Mutating a minibinder against ribosomal protein eL30

The target was large ribosomal subunit protein eL30 from the DPANN group.

Target sequence: MDVNIEIRRAVDTGKVDFGEKQTEKNILKGNGELIIISSNAKKLLKERLEHYSKLSEIPFYEFPGTSNELGSVCGKPFAVSVMTVLNKGKSKIIEIKDTEQTTKKKVTRKNPKKTTKKTVKDK

Starting binder sequence: SRAFERFKRRFLRKMRRILNEAEGASAEELRKAIRQIEQLIRDAERELRKLERMEGAEEDIFEVHELMVELNLAQGHLEEDLREAEANNQ

This is the structural model for those sequences.
Amino acid sequence: MDVNIEIRRAVDTGKVDFGEKQTEKNILKGNGELIIISSNAKKLLKERLEHYSKLSEIPFYEFPGTSNELGSVCGKPFAVSVMTVLNKGKSKIIEIKDTEQTTKKKVTRKNPKKTTKKTVKDK
Amino acid sequence: SRAFERFKRRFLRKMRRILNEAEGASAEELRKAIRQIEQLIRDAERELRKLERMEGAEEDIFEVHELMVELNLAQGHLEEDLREAEANNQ
């Protein structure tokens, strides 16, 4: 997965909020599918938001670039230190927590346990 | 800890409902939401005192403090929204 492409797709086709205040509001409301924070965000901000995201059970991702880089990825003329993905749209950005080691997802495709036989029998 | 997990789940559900219902709300509705958050703060303080009399409740006590921090943030956001709603009425 190309994270930059999927972030931009979420911005273009989904719904996102930018900024610390909006992200705090979203976490408190229990709204949001993913929190994204830049690597150069202040340490105390990262720790605080990560903690609140865990309490609200919203996944938390640290983007491996600066706030200027994250802003550019989002197609915005301003730096983005933190953002909320409210709706992934057509992106696969939410899979960032699921896909890295789940290239073996076919394990589940076979046995989500409700159909180990894959309906098998071709009848 | 079982009783506390039930308290926490119910508590968060109430807070989230208050905040979601206050989205885009009138000034009067925002004042009501603020009073409801203030009541949740008092409920959390009561739970905290209950837990402080129990042995081995340190993790639950920590979680109540975290809930109170969230409530204070929620209150601040609602108060800001109220100021904006009142400005629009002028």
């Amino acid at each position: 997965m190309d994270v930059n492409i999927e972030i931009r797709r979420a911005v273009d086709t989904g719904k996102v909020d930018f900024g610390e205040k909006q992200t705090e509001k979203n976490i408190l409301k229990g709204n949001g599918e993913l929190i994204i924070i830049s690597s150069n965000a202040k340490k105390l901000l990262k720790e605080r938001l990560e903690h609140y995201s865990k309490l609200s059970e919203i996944p938390f991702y640290e983007f491996p670039g600066t706030s200027n880089e994250l802003g550019s990825v989002c197609g915005k003329p301003f730096a983005v230190s933190v953002m909320t993905v409210l709706n992934k749209g057509k992106s696969k950005i939410i899979e960032i927590k699921d896909t890295e080691q789940t290239t073996k997802k076919k394990v589940t495709r076979k046995n989500p346990k409700k159909t180990t036989k894959k309906t098998v029998k071709d009848k | 800890s079982r009783a506390f997990e039930r308290f926490k789940r119910r508590f968060l559900r109430k807070m989230r409902r208050i905040l979601n219902e206050a989205e885009g709300a009138s000034a009067e509705e925002l004042r009501k939401a603020i009073r409801q958050i203030e009541q949740l703060i008092r409920d959390a303080e009561r739970e905290l005192r209950k837990l402080e009399r129990m042995e081995g409740a340190e993790e639950d006590i920590f979680e109540v403090h975290e809930l109170m921090v969230e409530l204070n943030l929620a209150q601040g956001h609602l108060e800001e929204d109220l100021r904006e709603a009142e400005a629009n009425n002028q």

All structures and outcomes below were predicted by computation, and none was tested in the laboratory.

The starting binder served as the first template, meaning the best design so far. The first candidate carried Asn20→Trp/Val69→Trp/Ala74→Val. Asn20, on helix 1, had hydrogen-bonded to the target's Asn31 and Lys29 backbone. On helix 3, Val69 had rested on target Tyr52 and Ala74 had grazed target Leu28. Predicted binding was far weaker, and the binder could not be placed reliably. Lost hydrogen bonds and added bulk were both plausible causes.

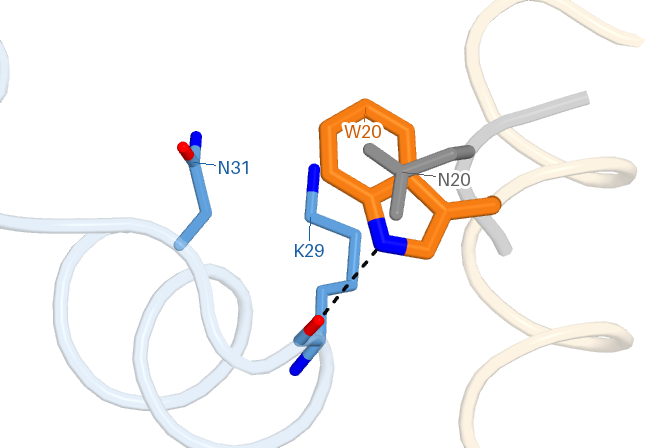
Asn20→Trp beside target Lys29 and Asn31, with the old side chain gray, the new one orange and target residues blue. Each close-up shows one of several predicted models, with close polar atoms joined by dashes; the text goes by what most predictions agree on, which may be fewer bonds.

Arg16→His/His77→Ile changed a helix 1 arginine that lay against target Lys29 and Gly30, and a helix 3 histidine that lay against target Lys21 and Lys25. This was a poorer predicted binder. Its placement was uncertain, and neither mutation could be blamed alone.

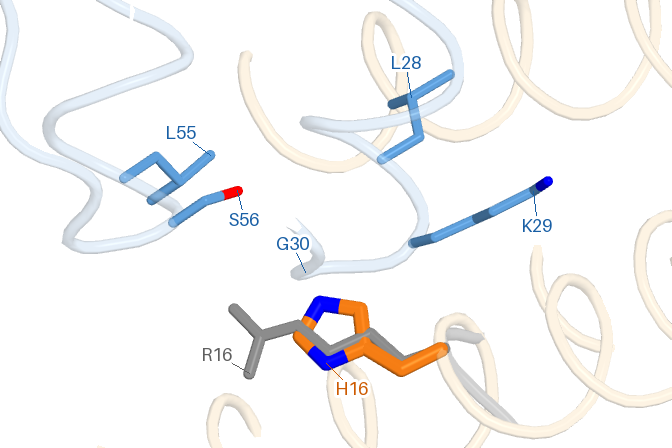
Arg16→His overlaid on the template's pose, near target Lys29, Gly30 and Ser56.

In Leu12→Tyr/Asn20→Glu/Glu70→Trp, Leu12 on helix 1 had brushed target Leu55, Asn20 had made its hydrogen bonds, and Glu70 on helix 3 had sat on target Leu28, Tyr52 and Leu55. Predicted binding weakened, leaving no trustworthy complex. Glutamate cannot donate a hydrogen bond as asparagine does, which may have contributed.

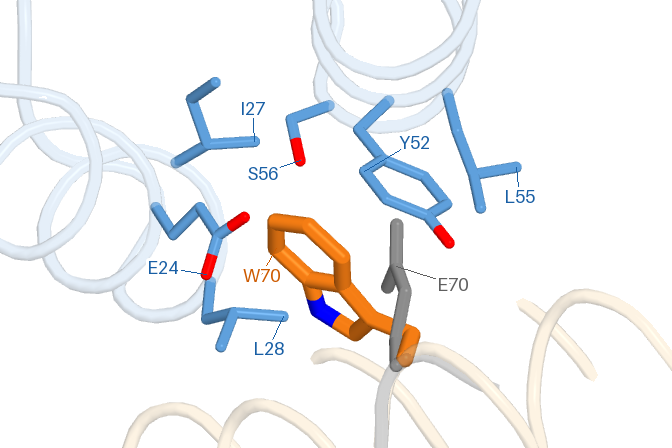
Glu70→Trp overlaid on the template's pose, near target Leu28, Tyr52 and Leu55.

Next came Leu12→Trp/Arg16→Tyr/Glu66→Asn. Leu12 had bordered target Leu55, Arg16 had met target Lys29 and Gly30, and Glu66 on helix 3 had hydrogen-bonded to target His51. The candidate was a much poorer predicted binder. No dependable contacts emerged, though two aromatic rings a helical turn apart may have crowded the interface.

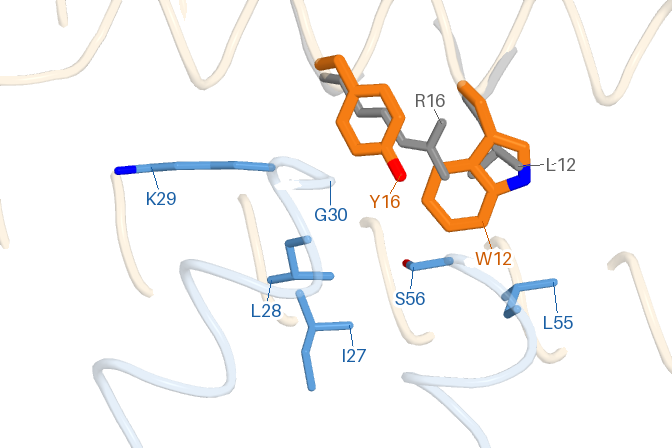
Arg16→Tyr and Leu12→Trp overlaid on the template's pose, near target Lys29, Gly30 and Leu55.

Met15→Leu/Glu66→Leu replaced a helix 1 methionine touching target Leu28 and the glutamate bonded to target His51. Predicted binding was much weaker. Without a credible pose, contacts could not explain the loss.

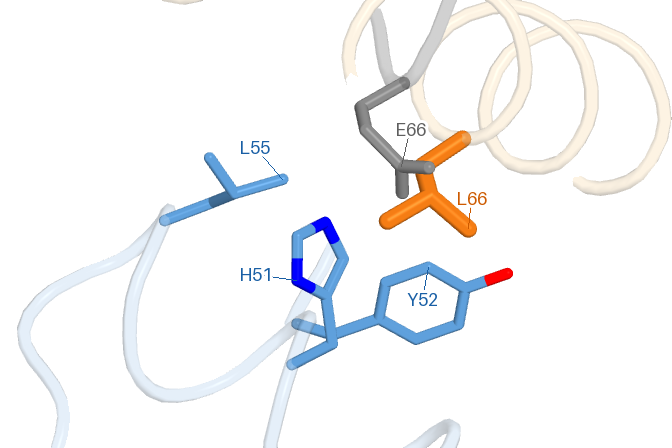
Glu66→Leu beside target His51, Tyr52 and Leu55.

Leu73→Trp/Ala74→Trp/His77→Glu altered a stretch of helix 3 where Leu73 had met target Tyr52, Ala74 had skimmed target Leu28, and His77 had met target Lys21 and Lys25. A far poorer predicted binder resulted, with no clear placement. Adjacent tryptophans were perhaps too bulky, whatever attraction the glutamate offered the lysines.

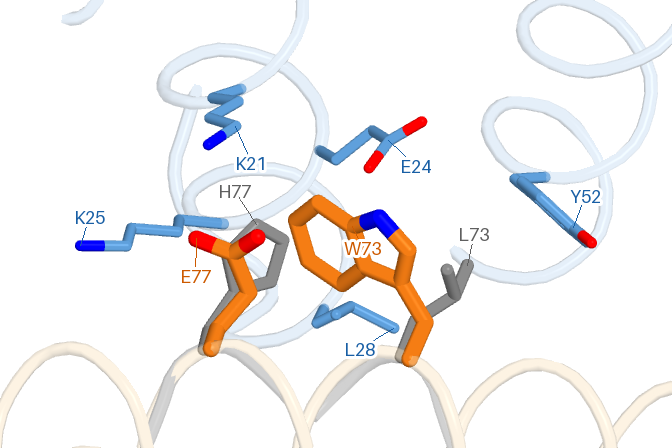
Leu73→Trp and His77→Glu overlaid on the template's pose, near target Lys21, Lys25 and Tyr52.

Glu23→Arg/Leu73→Lys changed a loop glutamate salt-bridged to target Lys29 and the leucine on target Tyr52. Predicted binding fell sharply, and the pose was unresolved. Reversing the charge probably set arginine against a target lysine, while the new lysine brought charge to a nonpolar contact.

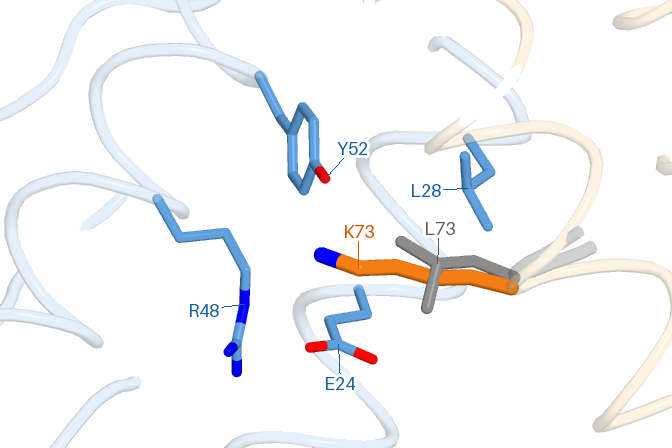
Leu73→Lys overlaid on the template's pose, near target Glu24, Leu28, Arg48 and Tyr52.

With Leu12→Lys/Asp81→Pro, the old residues were the leucine just reaching target Leu55 and a helix 3 aspartate salt-bridged to target Lys25. This candidate was a far poorer predicted binder and could not be positioned with confidence. Proline cannot form that bridge and, lacking a backbone amide hydrogen, may also have disturbed the helix.

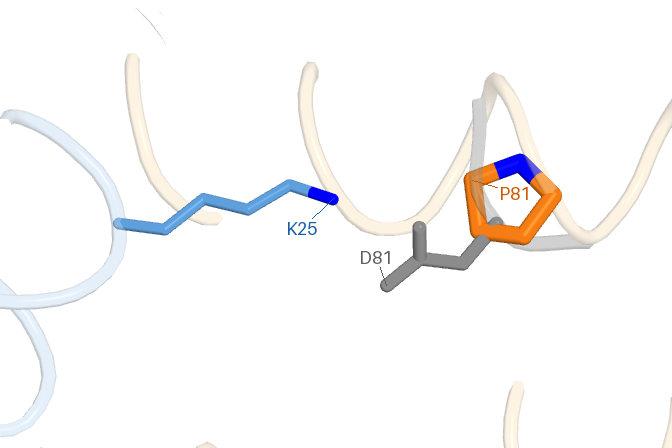
Asp81→Pro overlaid on the template's pose, near target Lys25.

Glu66→Leu/Glu70→Met replaced the glutamate bonded to target His51 and the one lying on target Leu28, Tyr52 and Leu55. Predicted binding was far stronger, and this candidate became the template. Binder Leu66 packed against target His51 and Leu55, Met70 kept its predecessor's partners, and binder Glu63 and Leu67 now also reached target Leu55. Covering this largely nonpolar patch without burying charge was the likely benefit. Leu66 had also appeared in a much poorer candidate, so its value apparently depended on the accompanying mutation.

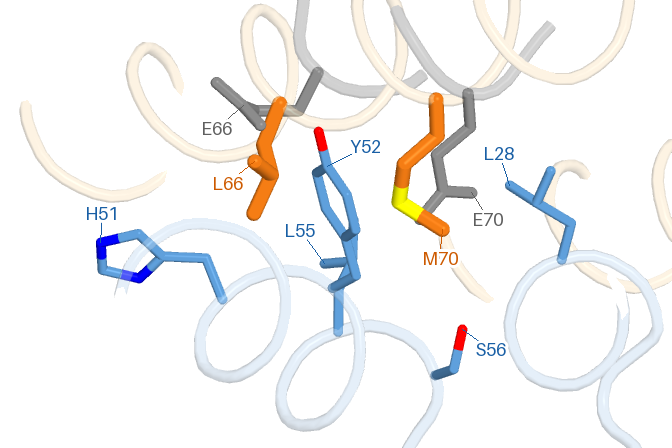
Glu70→Met and Glu66→Leu beside target Leu28, His51, Tyr52 and Leu55.

Glu63→Asp/Met70→Tyr shortened the glutamate touching target Leu55 and exchanged the methionine on target Leu28, Tyr52 and Leu55. It gave a much poorer predicted binder. Binder Asp63 made no lasting contact, while Tyr70 retained the methionine's partners. A rigid ring may have fitted less well than a flexible chain, although the two mutations were not tested apart.

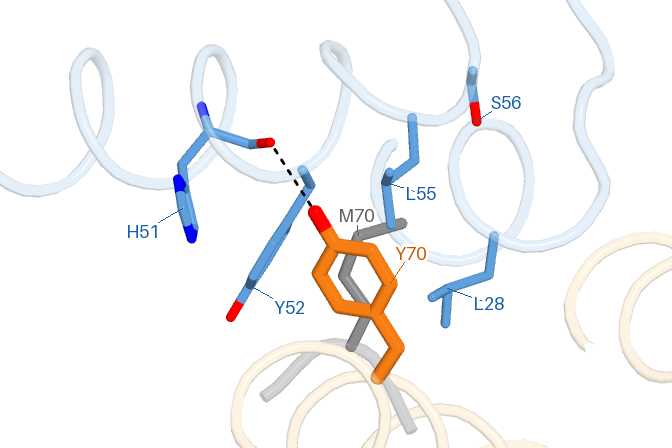
Met70→Tyr beside target Leu28, Tyr52 and Leu55.

In Arg16→His/Val69→Gly, the arginine had touched target Lys29 and Gly30 and, in this template, hydrogen-bonded to the backbone of target Ser56. The valine had rested on target Tyr52. This was a better predicted binder, and both mutations were kept. Binder His16 lay against the same residues and hydrogen-bonded to target Ser56, whereas Gly69 scarcely reached target Tyr52. Binder Leu12 took over from Glu63 and Leu67 on target Leu55, and binder Leu73 shifted from target Tyr52 to Leu28. Smaller side chains may have let the helices settle differently. His16 had earlier been part of a poorer candidate, so context probably mattered.

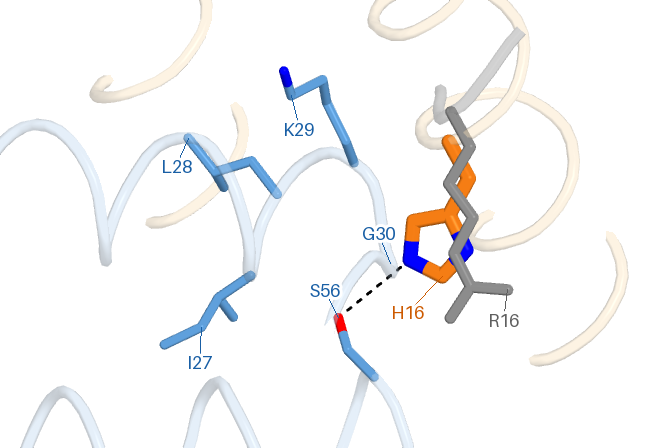
Arg16→His beside target Lys29, Gly30 and Ser56.

Met15→Leu/His77→Val changed the methionine on target Leu28 and the histidine that touched target Lys21 and Lys25 and now hydrogen-bonded to target Glu24. Predicted binding was about the same, so the template stayed. Binder Leu15 only grazed target Leu28, and Val77 kept just target Lys25. New contacts, from binder Leu73 to target Tyr52 and binder Ala74 to target Leu28, may have offset the losses.

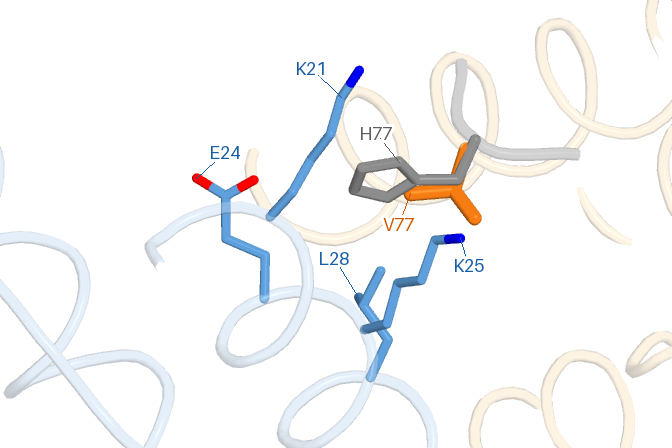
His77→Val beside target Lys21, Glu24, Lys25 and Leu28.

For Arg2→Pro/Glu63→Val/His77→Ile, Arg2 on helix 1 had lacked a stable target contact, Glu63 had brushed target Leu55, and His77 had engaged target Lys21, Glu24 and Lys25. The candidate was a comparable predicted binder and was not adopted. Contacts at binder positions 2 and 63 were unchanged, Ile77 touched only target Lys25, and binder Asp81 lost its salt bridge. That bridge seemed dispensable here.

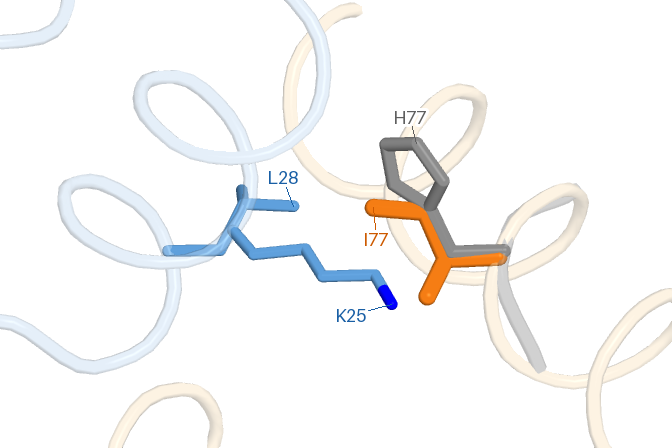
His77→Ile near target Lys25 and Leu28, with the template overlaid on the new pose.

Phe11→Leu/Met15→Leu/Leu19→Met lay wholly on helix 1, where Phe11 had made no persistent target contact and Met15 and Leu19 had both touched target Leu28. Predicted binding was stronger, making this the template. Binder Met19 spanned target Leu28 and Lys29, Leu15 eased away from target Leu28, and Leu11 stayed off the interface. Binder Leu73 gained target Tyr52, and binder Ala74 gained target Leu28. Those gains had also accompanied Met15→Leu/His77→Val without net benefit, so methionine's longer reach was a plausible, though unisolated, contributor.

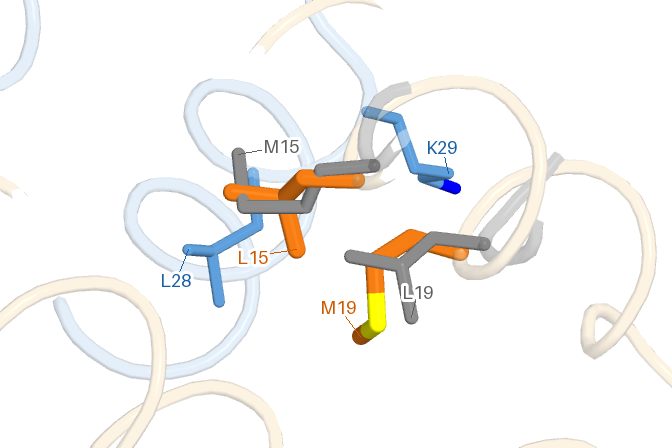
Leu19→Met and Met15→Leu beside target Leu28 and Lys29.

Leu15→Phe/Ile41→Glu/Leu66→Glu changed the leucine skimming target Leu28, a helix 2 isoleucine outside the interface, and the leucine on target His51 and Leu55. The result was a poorer predicted binder. Binder Phe15 packed against target Leu28, and Glu66 hydrogen-bonded to target His51 but left target Leu55. Binder Leu67 gained target Leu55, while binder Leu12, Phe62 and His77 lost target Leu55, His51 and Lys21, respectively. The hydrogen bond may not have repaid the lost nonpolar packing, though Glu41 could also have unsettled the binder's fold.

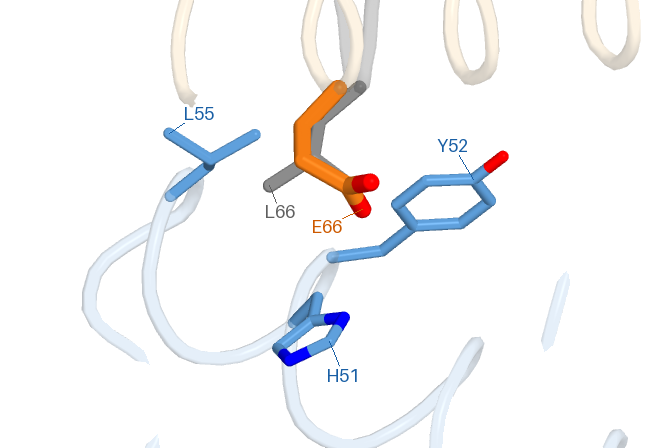
Leu66→Glu beside target His51, Tyr52 and Leu55.

In Leu15→Met/His77→Phe, the leucine had lightly touched target Leu28, and the histidine had met target Lys21 and Lys25 while hydrogen-bonding to target Glu24. Predicted binding hardly moved, and the template was retained. Both new residues reached target Leu28, and Phe77 kept the histidine's neighbors without the hydrogen bond. Binder Leu73 lost target Tyr52 and binder Asp81 lost its bridge, perhaps cancelling the added packing.

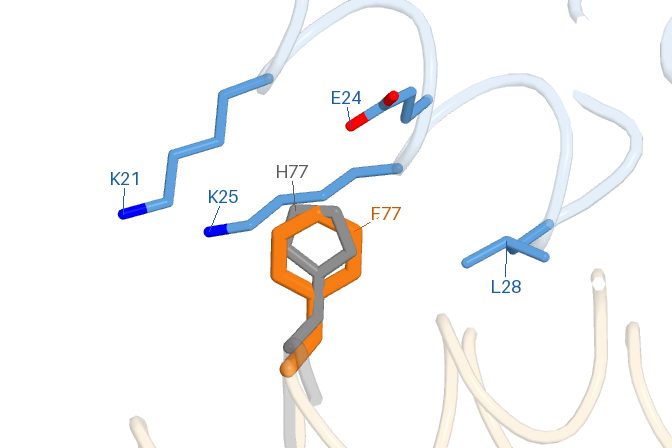
His77→Phe beside target Lys21, Glu24, Lys25 and Leu28.

Lys8→His/Ala74→Arg/Asp81→Lys replaced a helix 1 lysine grazing target Leu55, the alanine against target Leu28, and the aspartate paired with target Lys25. Predicted binding was far weaker, with no reliable complex. Arginine probably lacked room, and the new lysine may have repelled the target's.

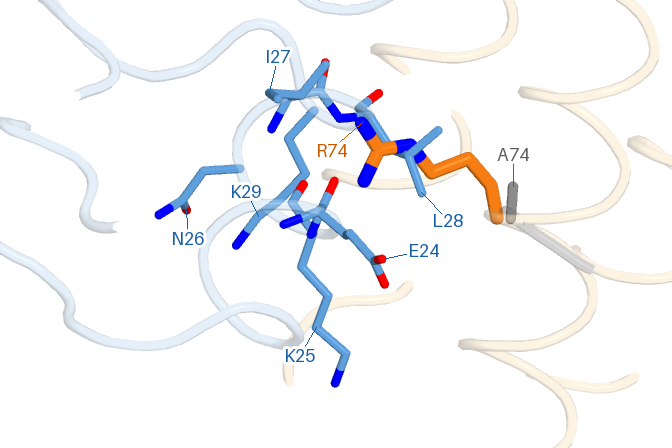
Ala74→Arg overlaid on the template's pose, near target Lys25, Leu28 and Lys29.

In Leu15→Phe/His16→Glu/His77→Asp, Leu15 had brushed target Leu28, His16 had engaged target Lys29, Gly30 and Ser56, and His77 had engaged target Lys21, Glu24 and Lys25. This was a much poorer predicted binder whose placement was doubtful. Binder Glu16 may have fitted poorly beside target Ser56, and binder Asp77 may have repelled target Glu24.

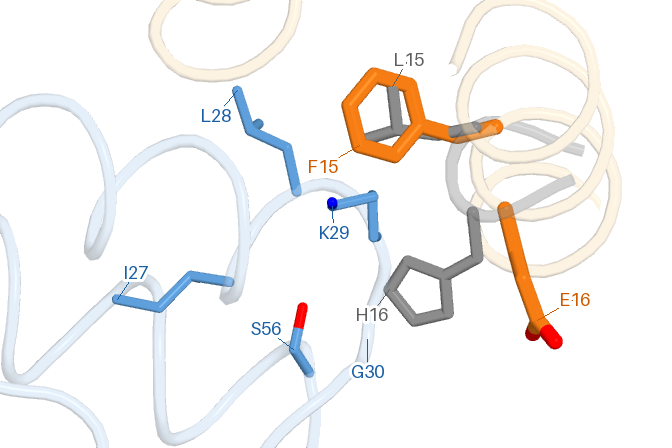
His16→Glu and Leu15→Phe overlaid on the template's pose, near target Leu28, Lys29, Gly30 and Ser56.

The best design overall carried Phe11→Leu/Met15→Leu/Arg16→His/Leu19→Met/Glu66→Leu/Val69→Gly/Glu70→Met. It was a far better predicted binder than the start, with a confidently modelled interface.

Final binder sequence: SRAFERFKRRLLRKLHRIMNEAEGASAEELRKAIRQIEQLIRDAERELRKLERMEGAEEDIFEVHLLMGMLNLAQGHLEEDLREAEANNQ

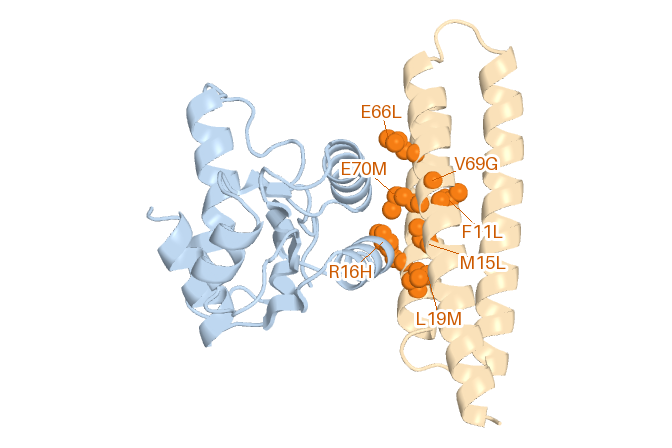
The final complex, with the target pale blue, the binder pale orange and side chains that differ from the start as orange spheres.

Above all, the predictions favored nonpolar cover for target Leu28, His51, Tyr52 and Leu55. Binder Leu66 and a flexible Met70 supplied it, supported by Leu12, Met19, Phe62, Leu73 and a small Ala74. Around that patch, the favored design kept polar partners: binder His16 hydrogen-bonded to target Ser56, binder Asn20 to target Lys29 and Asn31, and binder Glu23, Glu80 and Asp81 paired with target Lys29, Lys21 and Lys25, respectively. In the improved templates, binder position 77 accepted histidine, valine, isoleucine or phenylalanine.

The predictions disfavored candidates with large aromatics at binder positions 12, 20, 69, 70, 73 or 74, acids at 16, 66, 70 or 77, positive charge at 23, 73, 74 or 81, or proline within helix 3. Because mutations always came in groups, each of these single-position preferences remained an inference.